Mutating a minibinder against the helical face of KhpA

The binder covers a largely hydrophobic surface formed by two helical stretches of KhpA, an RNA-binding protein from the Microgenomates group. Leucines and other nonpolar side chains fill the middle of this patch, with polar and charged groups around the rim. An 88-residue minibinder lays its beta sheet across it.

Target sequence: MLNLTKYLVSNLVDHPESVLVTENIDESNTHLISITVDPVDMGKVIGKGGKIINAIRELVKVKAIKQGLRVRVMLTDQNQTDSSFPSAPPATLPENE

Starting binder sequence: SSDDSELLVAVIDDGDEVYLGFAIVRGDNAKLVIFDEDDNVVAEADVPTSDEEEIAREMLRLFRKYRGRDYPDFTLVNFNGALYIYVN

A model of the two together, with the target as the first chain:
């Protein structure tokens, strides 16, 4: 999930050298994928109406479902953890597992 | 890389495995990428189109070349903002 997400986001942004993607697994076995980008690139990853970040979430969710995993995707900037738009609340998938 | 991009997500299911890919559309061009199960880039191409159907066909051509197999049929399904490509 990390390499796929990093490669995709790096192709969307003006500052690919600032892209950081990390993964945490909580006690519920939910994989939290955190995407960090340069603040000027936040809009490029979110997209109009959130369409790009939602497509990224769908891509990651499909992979997680095939592995029997739950996933959430978060987007932050380097300066703060403040996304200008609330990402859609993380629903890991429309169906459990 | 800095303009009005669109993102198409590809899910390629050949009945045995699921492969993920994407297309980033900028102007009249699209960059296509396919990943293996381990998230390695296994194929990529730049194609001179912004049309979703042509992108799907080019994605399948790229996938067939990567797999070295002929998948004679395919079905496209849009679901939750992703393009699902079922091949057989």
């Amino acid at each position: 999930m990390l390499n796929l997400t990093k490669y995709l986001v790096s192709n969307l942004v003006d500052h690919p050298e600032s892209v950081l993607v990390t993964e945490n697994i909580d006690e519920s076995n939910t994989h939290l994928i955190s995407i960090t980008v340069d603040p000027v690139d936040m809009g490029k990853v979110i997209g109009k109406g959130g369409k790009i970040i939602n497509a990224i979430r769908e891509l990651v969710k499909v992979k997680a479902i095939k592995q029997g995993l739950r996933v959430r995707v978060m987007l932050t900037d380097q300066n703060q953890t403040d996304s200008s738009f609330p990402s859609a609340p993380p629903a890991t998938l429309p169906e459990n597992e | 890389s800095s303009d009005d991009s669109e993102l198409l997500v590809a899910v390629i299911d050949d009945g045995d495995e699921v492969y993920l890919g994407f297309a980033i559309v900028r102007g009249d061009n699209a960059k296509l990428v396919i990943f293996d199960e381990d998230d390695n880039v296994v194929a990529e191409a730049d194609v001179p189109t912004s049309d979703e159907e042509e992108i799907a066909r080019e994605m399948l051509r790229l996938f067939r070349k990567y797999r070295g197999r002929d998948y004679p049929d395919f079905t496209l399904v849009n679901f939750n903002g992703a393009l699902y490509i079922y091949v057989n």

On the target's N-terminal helix, L4, Y7, L8, N11 and L12 meet binder residues including F22, I24 and F35. On the other stretch, target I52, A55, E58, L59, V62, K63 and K66 meet a set that includes binder L7, V9, V18, L20 and Y84.

All structures and binding effects described here are computed, and none has been measured. Each design adds mutations to the working design, the best one so far, and is compared with it. Mutations always refer to the binder.

G21S/F22L gives a much poorer predicted binder. In the second strand, binder G21 grazes target L59, and F22 rests against target Y7 and L8. The mutant cannot be placed reliably, so its contacts are unknown. Leucine may cover less surface than the ring, but the serine could also be responsible.

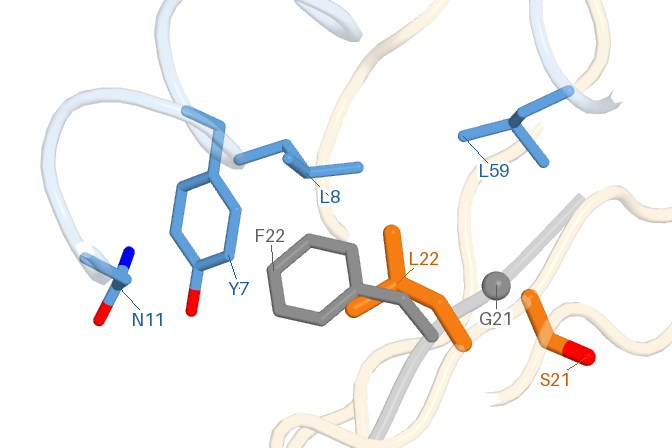
G21S/F22L near target Y7, L8, N11 and L59, with old side chains in gray, new ones in orange and target residues in blue. Only one of the repeated predictions is pictured each time, with dashes for its possible hydrogen bonds; the discussion ignores those that don't recur across predictions.

With F22I/D36E, predicted binding is also much poorer. Isoleucine replaces the ring against target Y7 and L8, while glutamate lengthens a loop residue that only brushes target K63. Again the model finds no dependable arrangement. Both designs lose F22, which makes it a suspect.

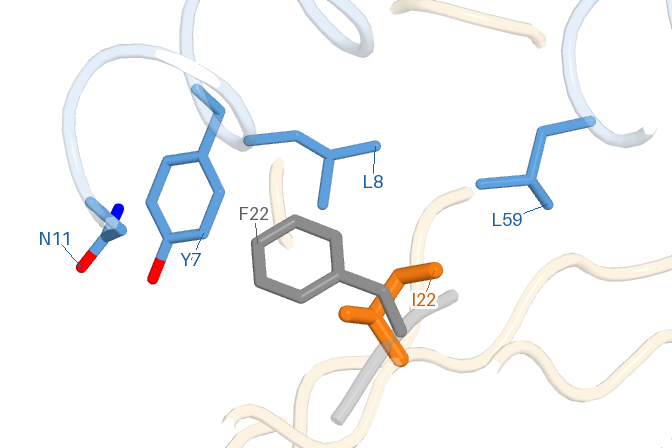
F22I with target Y7, L8, N11 and L59.

D3N leaves predicted binding essentially unchanged. This loop position has no lasting contact with the target as either aspartate or asparagine, so its charge appears to matter little.

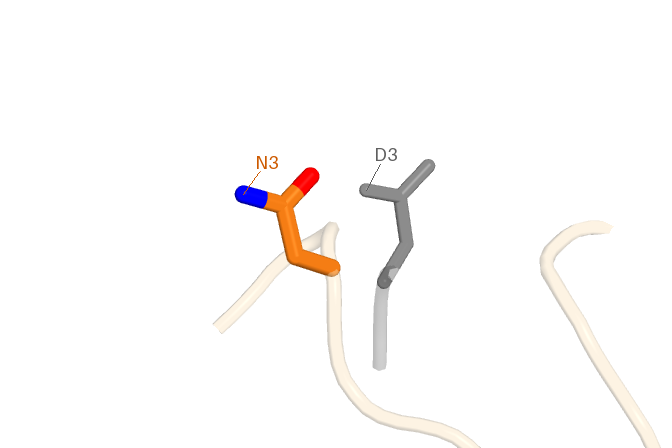
D3N, with no target residue close enough to draw.

F79Y is likewise neither a better nor a poorer predicted binder. The added hydroxyl sits in the fifth strand, where neither ring engages the target consistently.

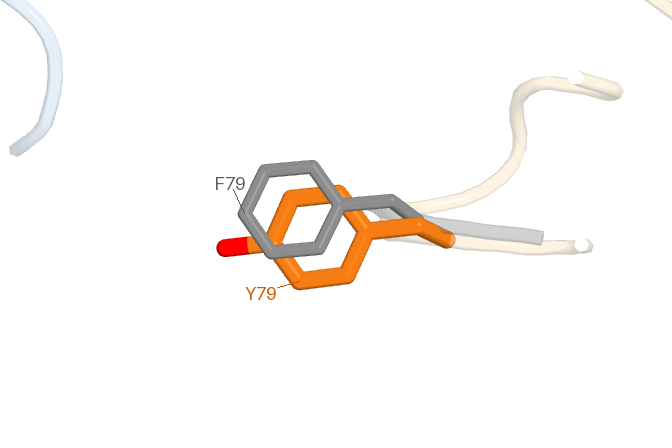
F79Y, with no target residue within drawing range.

F22L/D36S makes a much poorer predicted binder. The ring facing target Y7 and L8 is gone, the loop residue near target K63 is shortened, and the binder's placement becomes uncertain. Different companion mutations have now given the same result, which points toward the loss of F22 without isolating it.

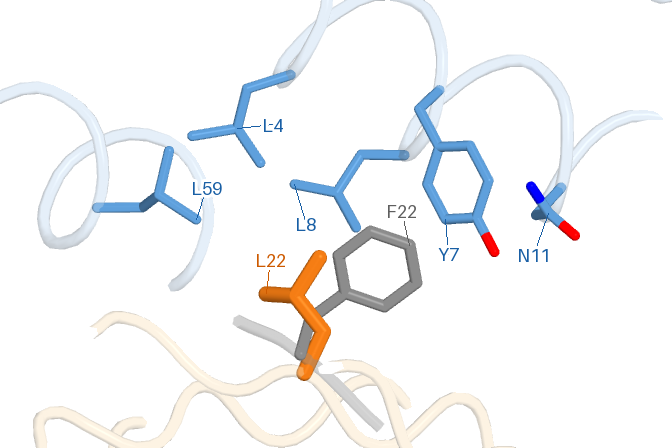
F22L with target L4, Y7, L8, N11 and L59.

Predicted binding is much poorer for F79Q/Y84P. Position 79 stays out of contact, but proline in the sixth strand gives up Y84's hydrogen bond to target E58 and its packing against V62. Proline also lacks the backbone NH used in strand pairing, so it may disturb the sheet. Binder L20 and N80 lose contacts too, and new ones from binder D39 to target N3 and L4 evidently do not compensate.

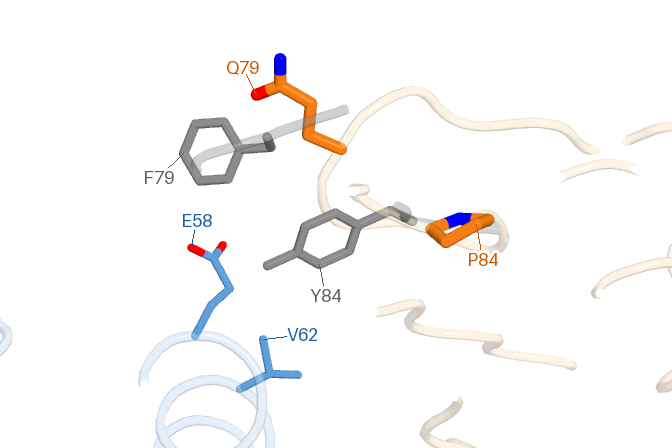
F79Q/Y84P with target E58 and V62.

F35Y is about as good a predicted binder as the working design. The third-strand ring still lies against target L4 and Y7, and its hydroxyl adds a hydrogen bond to the L4 backbone, while binder N80 slips off target E58. A new hydrogen bond need not help, since its partners must first give up water.

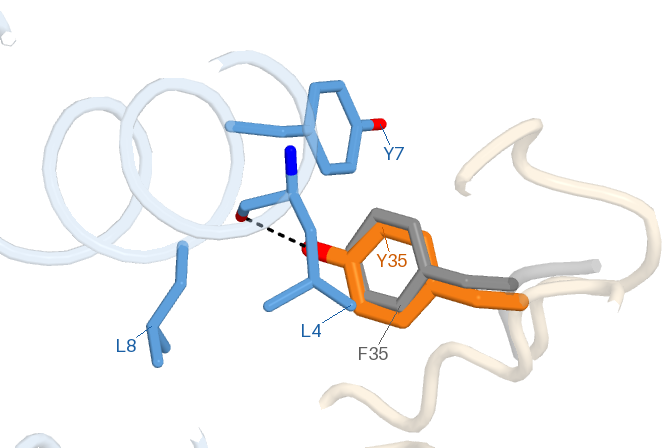
F35Y with target L4, Y7 and L8.

R26K/Y84D yields a much poorer predicted binder. Binder R26 hydrogen-bonds to the backbone of target N11, whereas the shorter lysine only skims N11 and L12. Aspartate at 84 loses the tyrosine's contacts with target E58 and V62 and may be repelled by E58, which binder N80 also leaves. Either mutation could account for the drop.

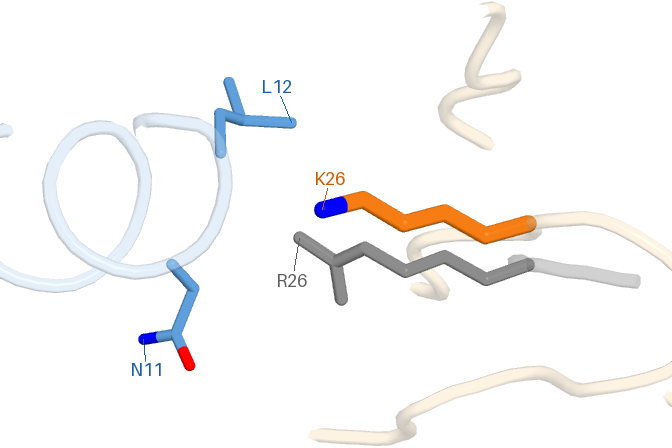
R26K with target N11 and L12.

V9Y/A10F is much poorer in predicted binding as well. In the first strand, binder V9 fits against target A55 and L59. Tyrosine keeps both and reaches E58, F10 just grazes L59, and binder N80 loses its hold on E58. The contacts do not explain so large a drop, though two bulky rings may crowd the interface or the binder's fold.

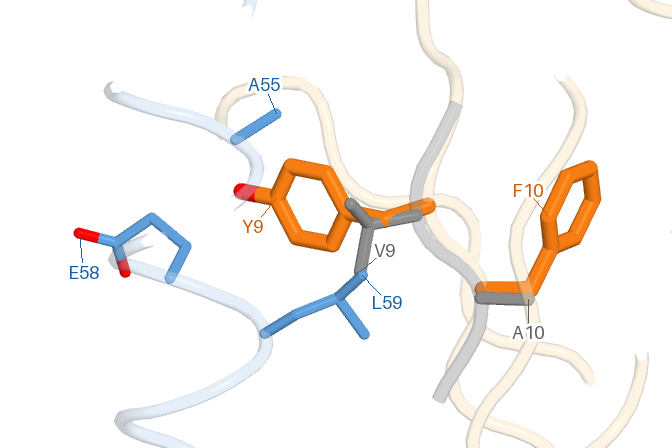
V9Y/A10F with target A55, E58 and L59.

G21A/A82V produces a better predicted binder. Valine in the sixth strand presses against target E58, which alanine only brushed, and A21 stays as marginal to target L59 as glycine was. Meanwhile binder L20 loses target V62, and N80 loses E58. Both substitutions generally suit a beta strand better, so a firmer sheet may contribute along with the new packing, but their shares cannot be separated. This becomes the working design.

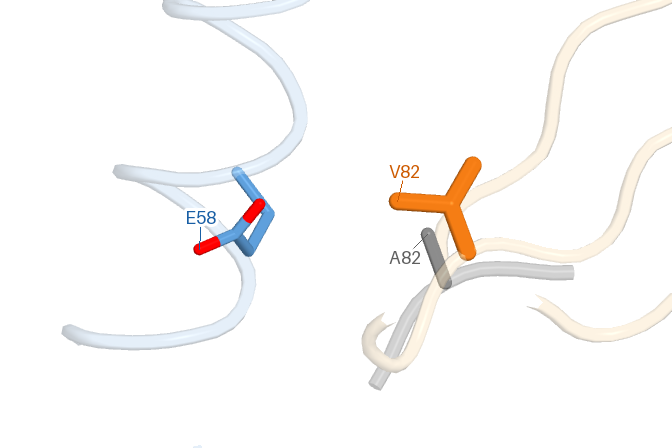
A82V with target E58.

Adding S2W/V82K results in a much poorer predicted binder. Binder S2, in a loop, just reaches target K44, and tryptophan finds no steady partner. K82 trades valine's packing for a salt bridge with target E58, and binder L20 regains V62. An exposed charge pair may be worth less than a compact nonpolar contact, although the tryptophan could share the blame.

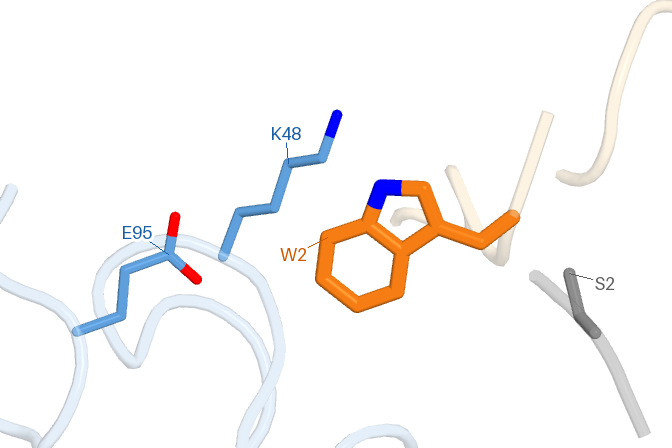
S2W with target K48 and E95, the old binder laid onto the new pose.

N80L makes no appreciable difference to predicted binding. Asparagine and leucine in this loop both make only glancing contact with target E58, so the extra hydrophobic surface seems to have little to cover.

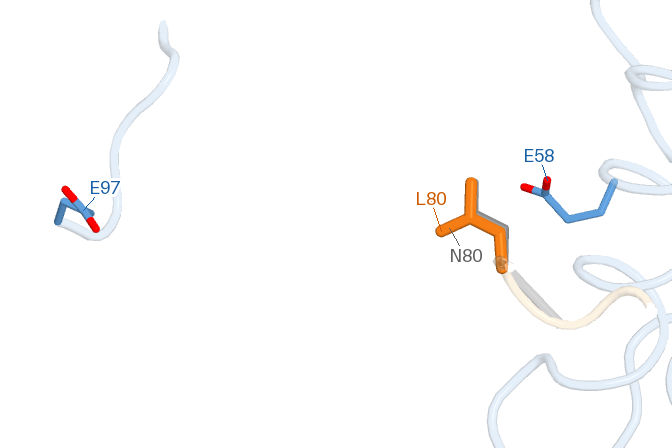
N80L with target E58 and E97.

A10R/E44N is a poorer predicted binder. Arginine loses alanine's faint contact with target L59, and asparagine in the fourth strand loses E44's hydrogen bond to target Y7. Binder D39 also drops a backbone hydrogen bond to target N3, while L20 regains V62. The shorter reach at 44 is a plausible cause, but it is not tested alone.

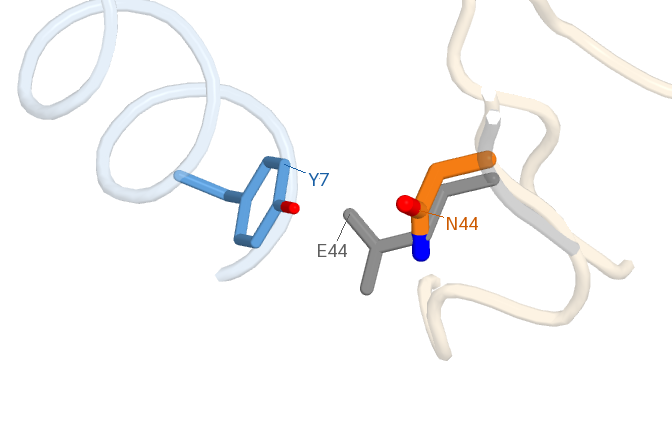
E44N with target Y7.

F22I/I24L comes out as a much poorer predicted binder. I22 keeps target L8 but loses Y7, and L24 keeps target N11 and L12 but loses L8. Binder L7, K31 and D39 also lose contacts, with target L8, N11 and N3 respectively. Both mutations preserve hydrophobicity, which suggests that this helix selects for shape too.

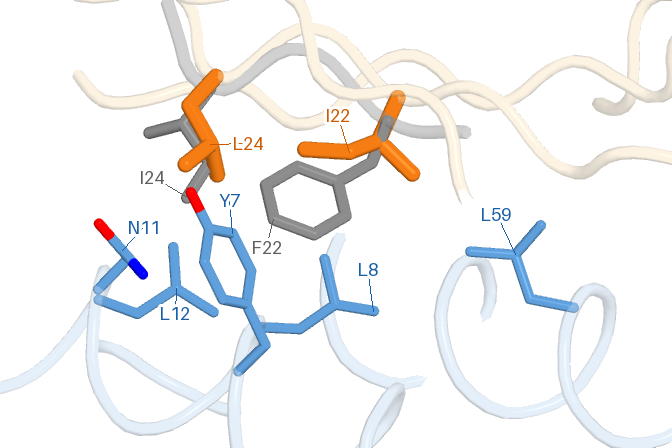
F22I/I24L with target Y7, L8, N11, L12 and L59.

L20Y is a better predicted binder. The second-strand tyrosine keeps leucine's contacts with target L4, L59 and K63 and extends to V62. Binder D39 also gains hydrogen bonds to the backbone of target L2 and N3, and settles against N3. The ring probably fills the space between the helices more completely and may help seat that loop. Because it is the only mutation, the gain can be credited to it, and it joins G21A/A82V in the working design.

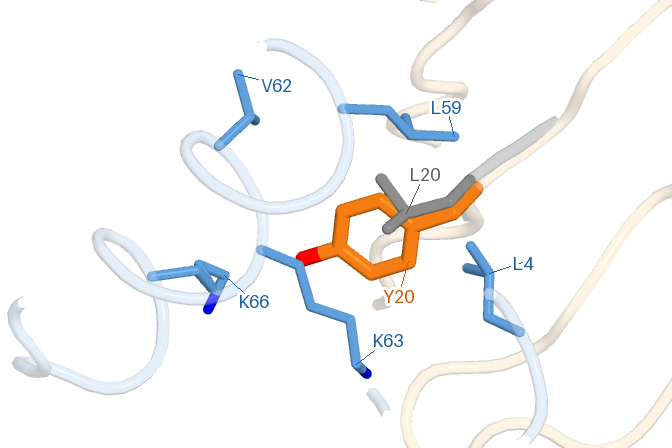
L20Y with target L4, L59, V62, K63 and K66.

L7V/F22R leads to much poorer predicted binding, with no trustworthy placement of the binder. In the working design, first-strand L7 reaches target L8, I52, A55 and I56. Valine is probably too short to do the same, and arginine would put a charge where F22 meets target Y7 and L8.

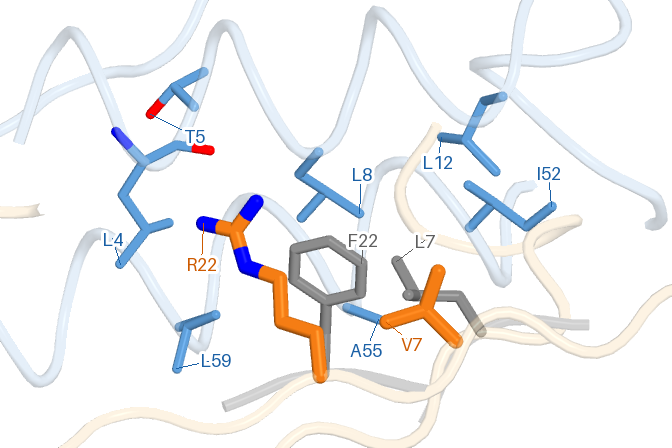
L7V/F22R laid onto the earlier design's pose, with target L4, T5, L8, L12, I52, A55 and L59.

For V9A/Y20W, the result is a much poorer predicted binder. Alanine retains target L59 but no longer reaches A55. Tryptophan keeps target L4, L59 and K63 and exchanges V62 for K66. Binder E37 loses its backbone hydrogen bond to target K63, and D39 its packing against L4. The larger ring may displace their loop, and the smaller residue at 9 may leave a gap.

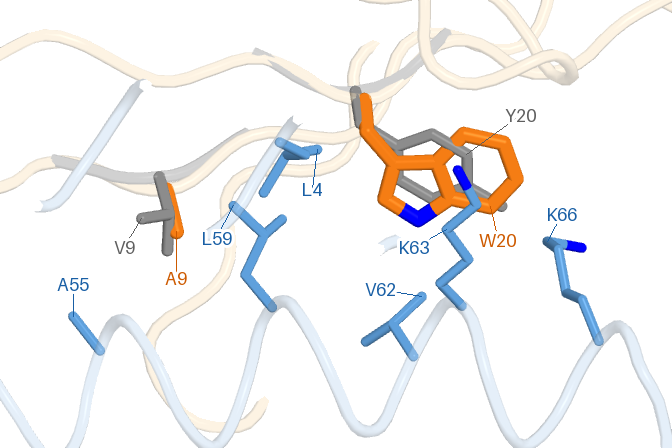
V9A/Y20W with target L4, A55, L59, V62, K63 and K66.

N80G is an equally good predicted binder, or nearly so. Glycine stays at the fringe of target E58, as asparagine does. Together with N80L, this suggests that the side chain here contributes little.

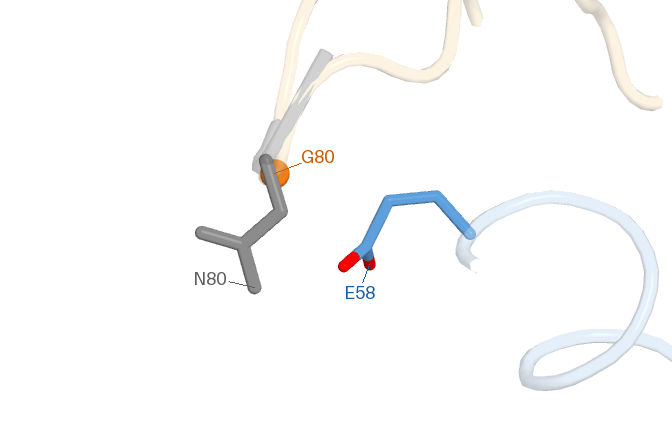
N80G with target E58.

F22Y/V33Q gives a much poorer predicted binder, and the binder shifts on the target. Y22 keeps target L8 and hydrogen-bonds to N11 but loses Y7. Glutamine in the third strand also abandons target Y7, only brushing N11. Binder Y20 loses target L4, and D39 loses contacts with M1 and L2. The added polar groups may pull the sheet away from its nonpolar fit.

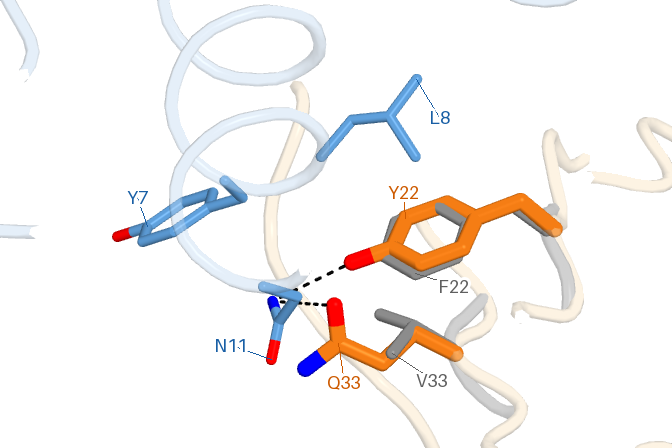
F22Y/V33Q with target Y7, L8 and N11.

The best design overall carries L20Y/G21A/A82V. It is a much better predicted binder than the starting sequence, and its interface is modelled with confidence.

Final binder sequence: SSDDSELLVAVIDDGDEVYYAFAIVRGDNAKLVIFDEDDNVVAEADVPTSDEEEIAREMLRLFRKYRGRDYPDFTLVNFNGVLYIYVN

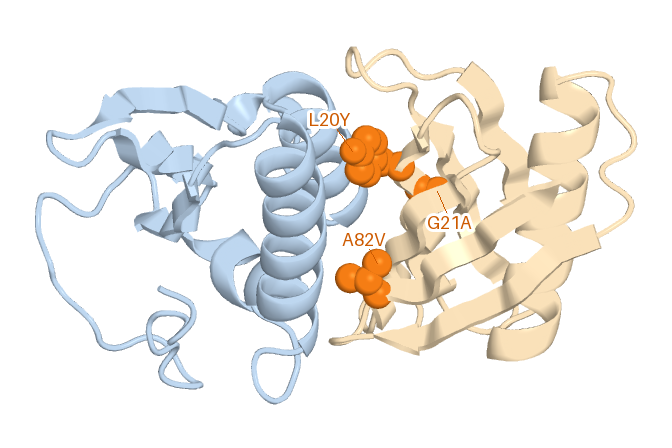
The whole final complex, with the target in pale blue, the binder in pale orange and side chains that differ from the start as orange spheres.

For this target, the predictions favor a sheet with a closely fitted hydrophobic center. Binder position 20 does better with tyrosine than leucine, spanning target L4, L59, V62 and K63. Position 22 appears to need phenylalanine against target Y7 and L8: every design that replaces it is a much poorer predicted binder, though each carries another mutation. Around these rings, the favored design keeps aliphatic L7, V9, I24 and V33, aromatic Y84 against target V62, and a ring at 35, where phenylalanine and tyrosine both serve. Alanine at 21 and valine at 82 are favored as a pair.

At the rim, the modelled interface relies on polar binder residues: R26 and K31 at target N11, E44 at target Y7, and D39 at the target's N-terminal backbone and K63. Binder positions 3, 79 and 80 tolerate the substitutions tried alone. The predictions argue against shrinking or greatly enlarging the central aliphatic residues, putting polar groups at 22 and 33, or placing proline or aspartate at 84, although all this evidence comes from paired mutations. An extra hydrogen bond or salt bridge never improves predicted binding here when it is made by the mutated side chain, so preserving the nonpolar fit comes first.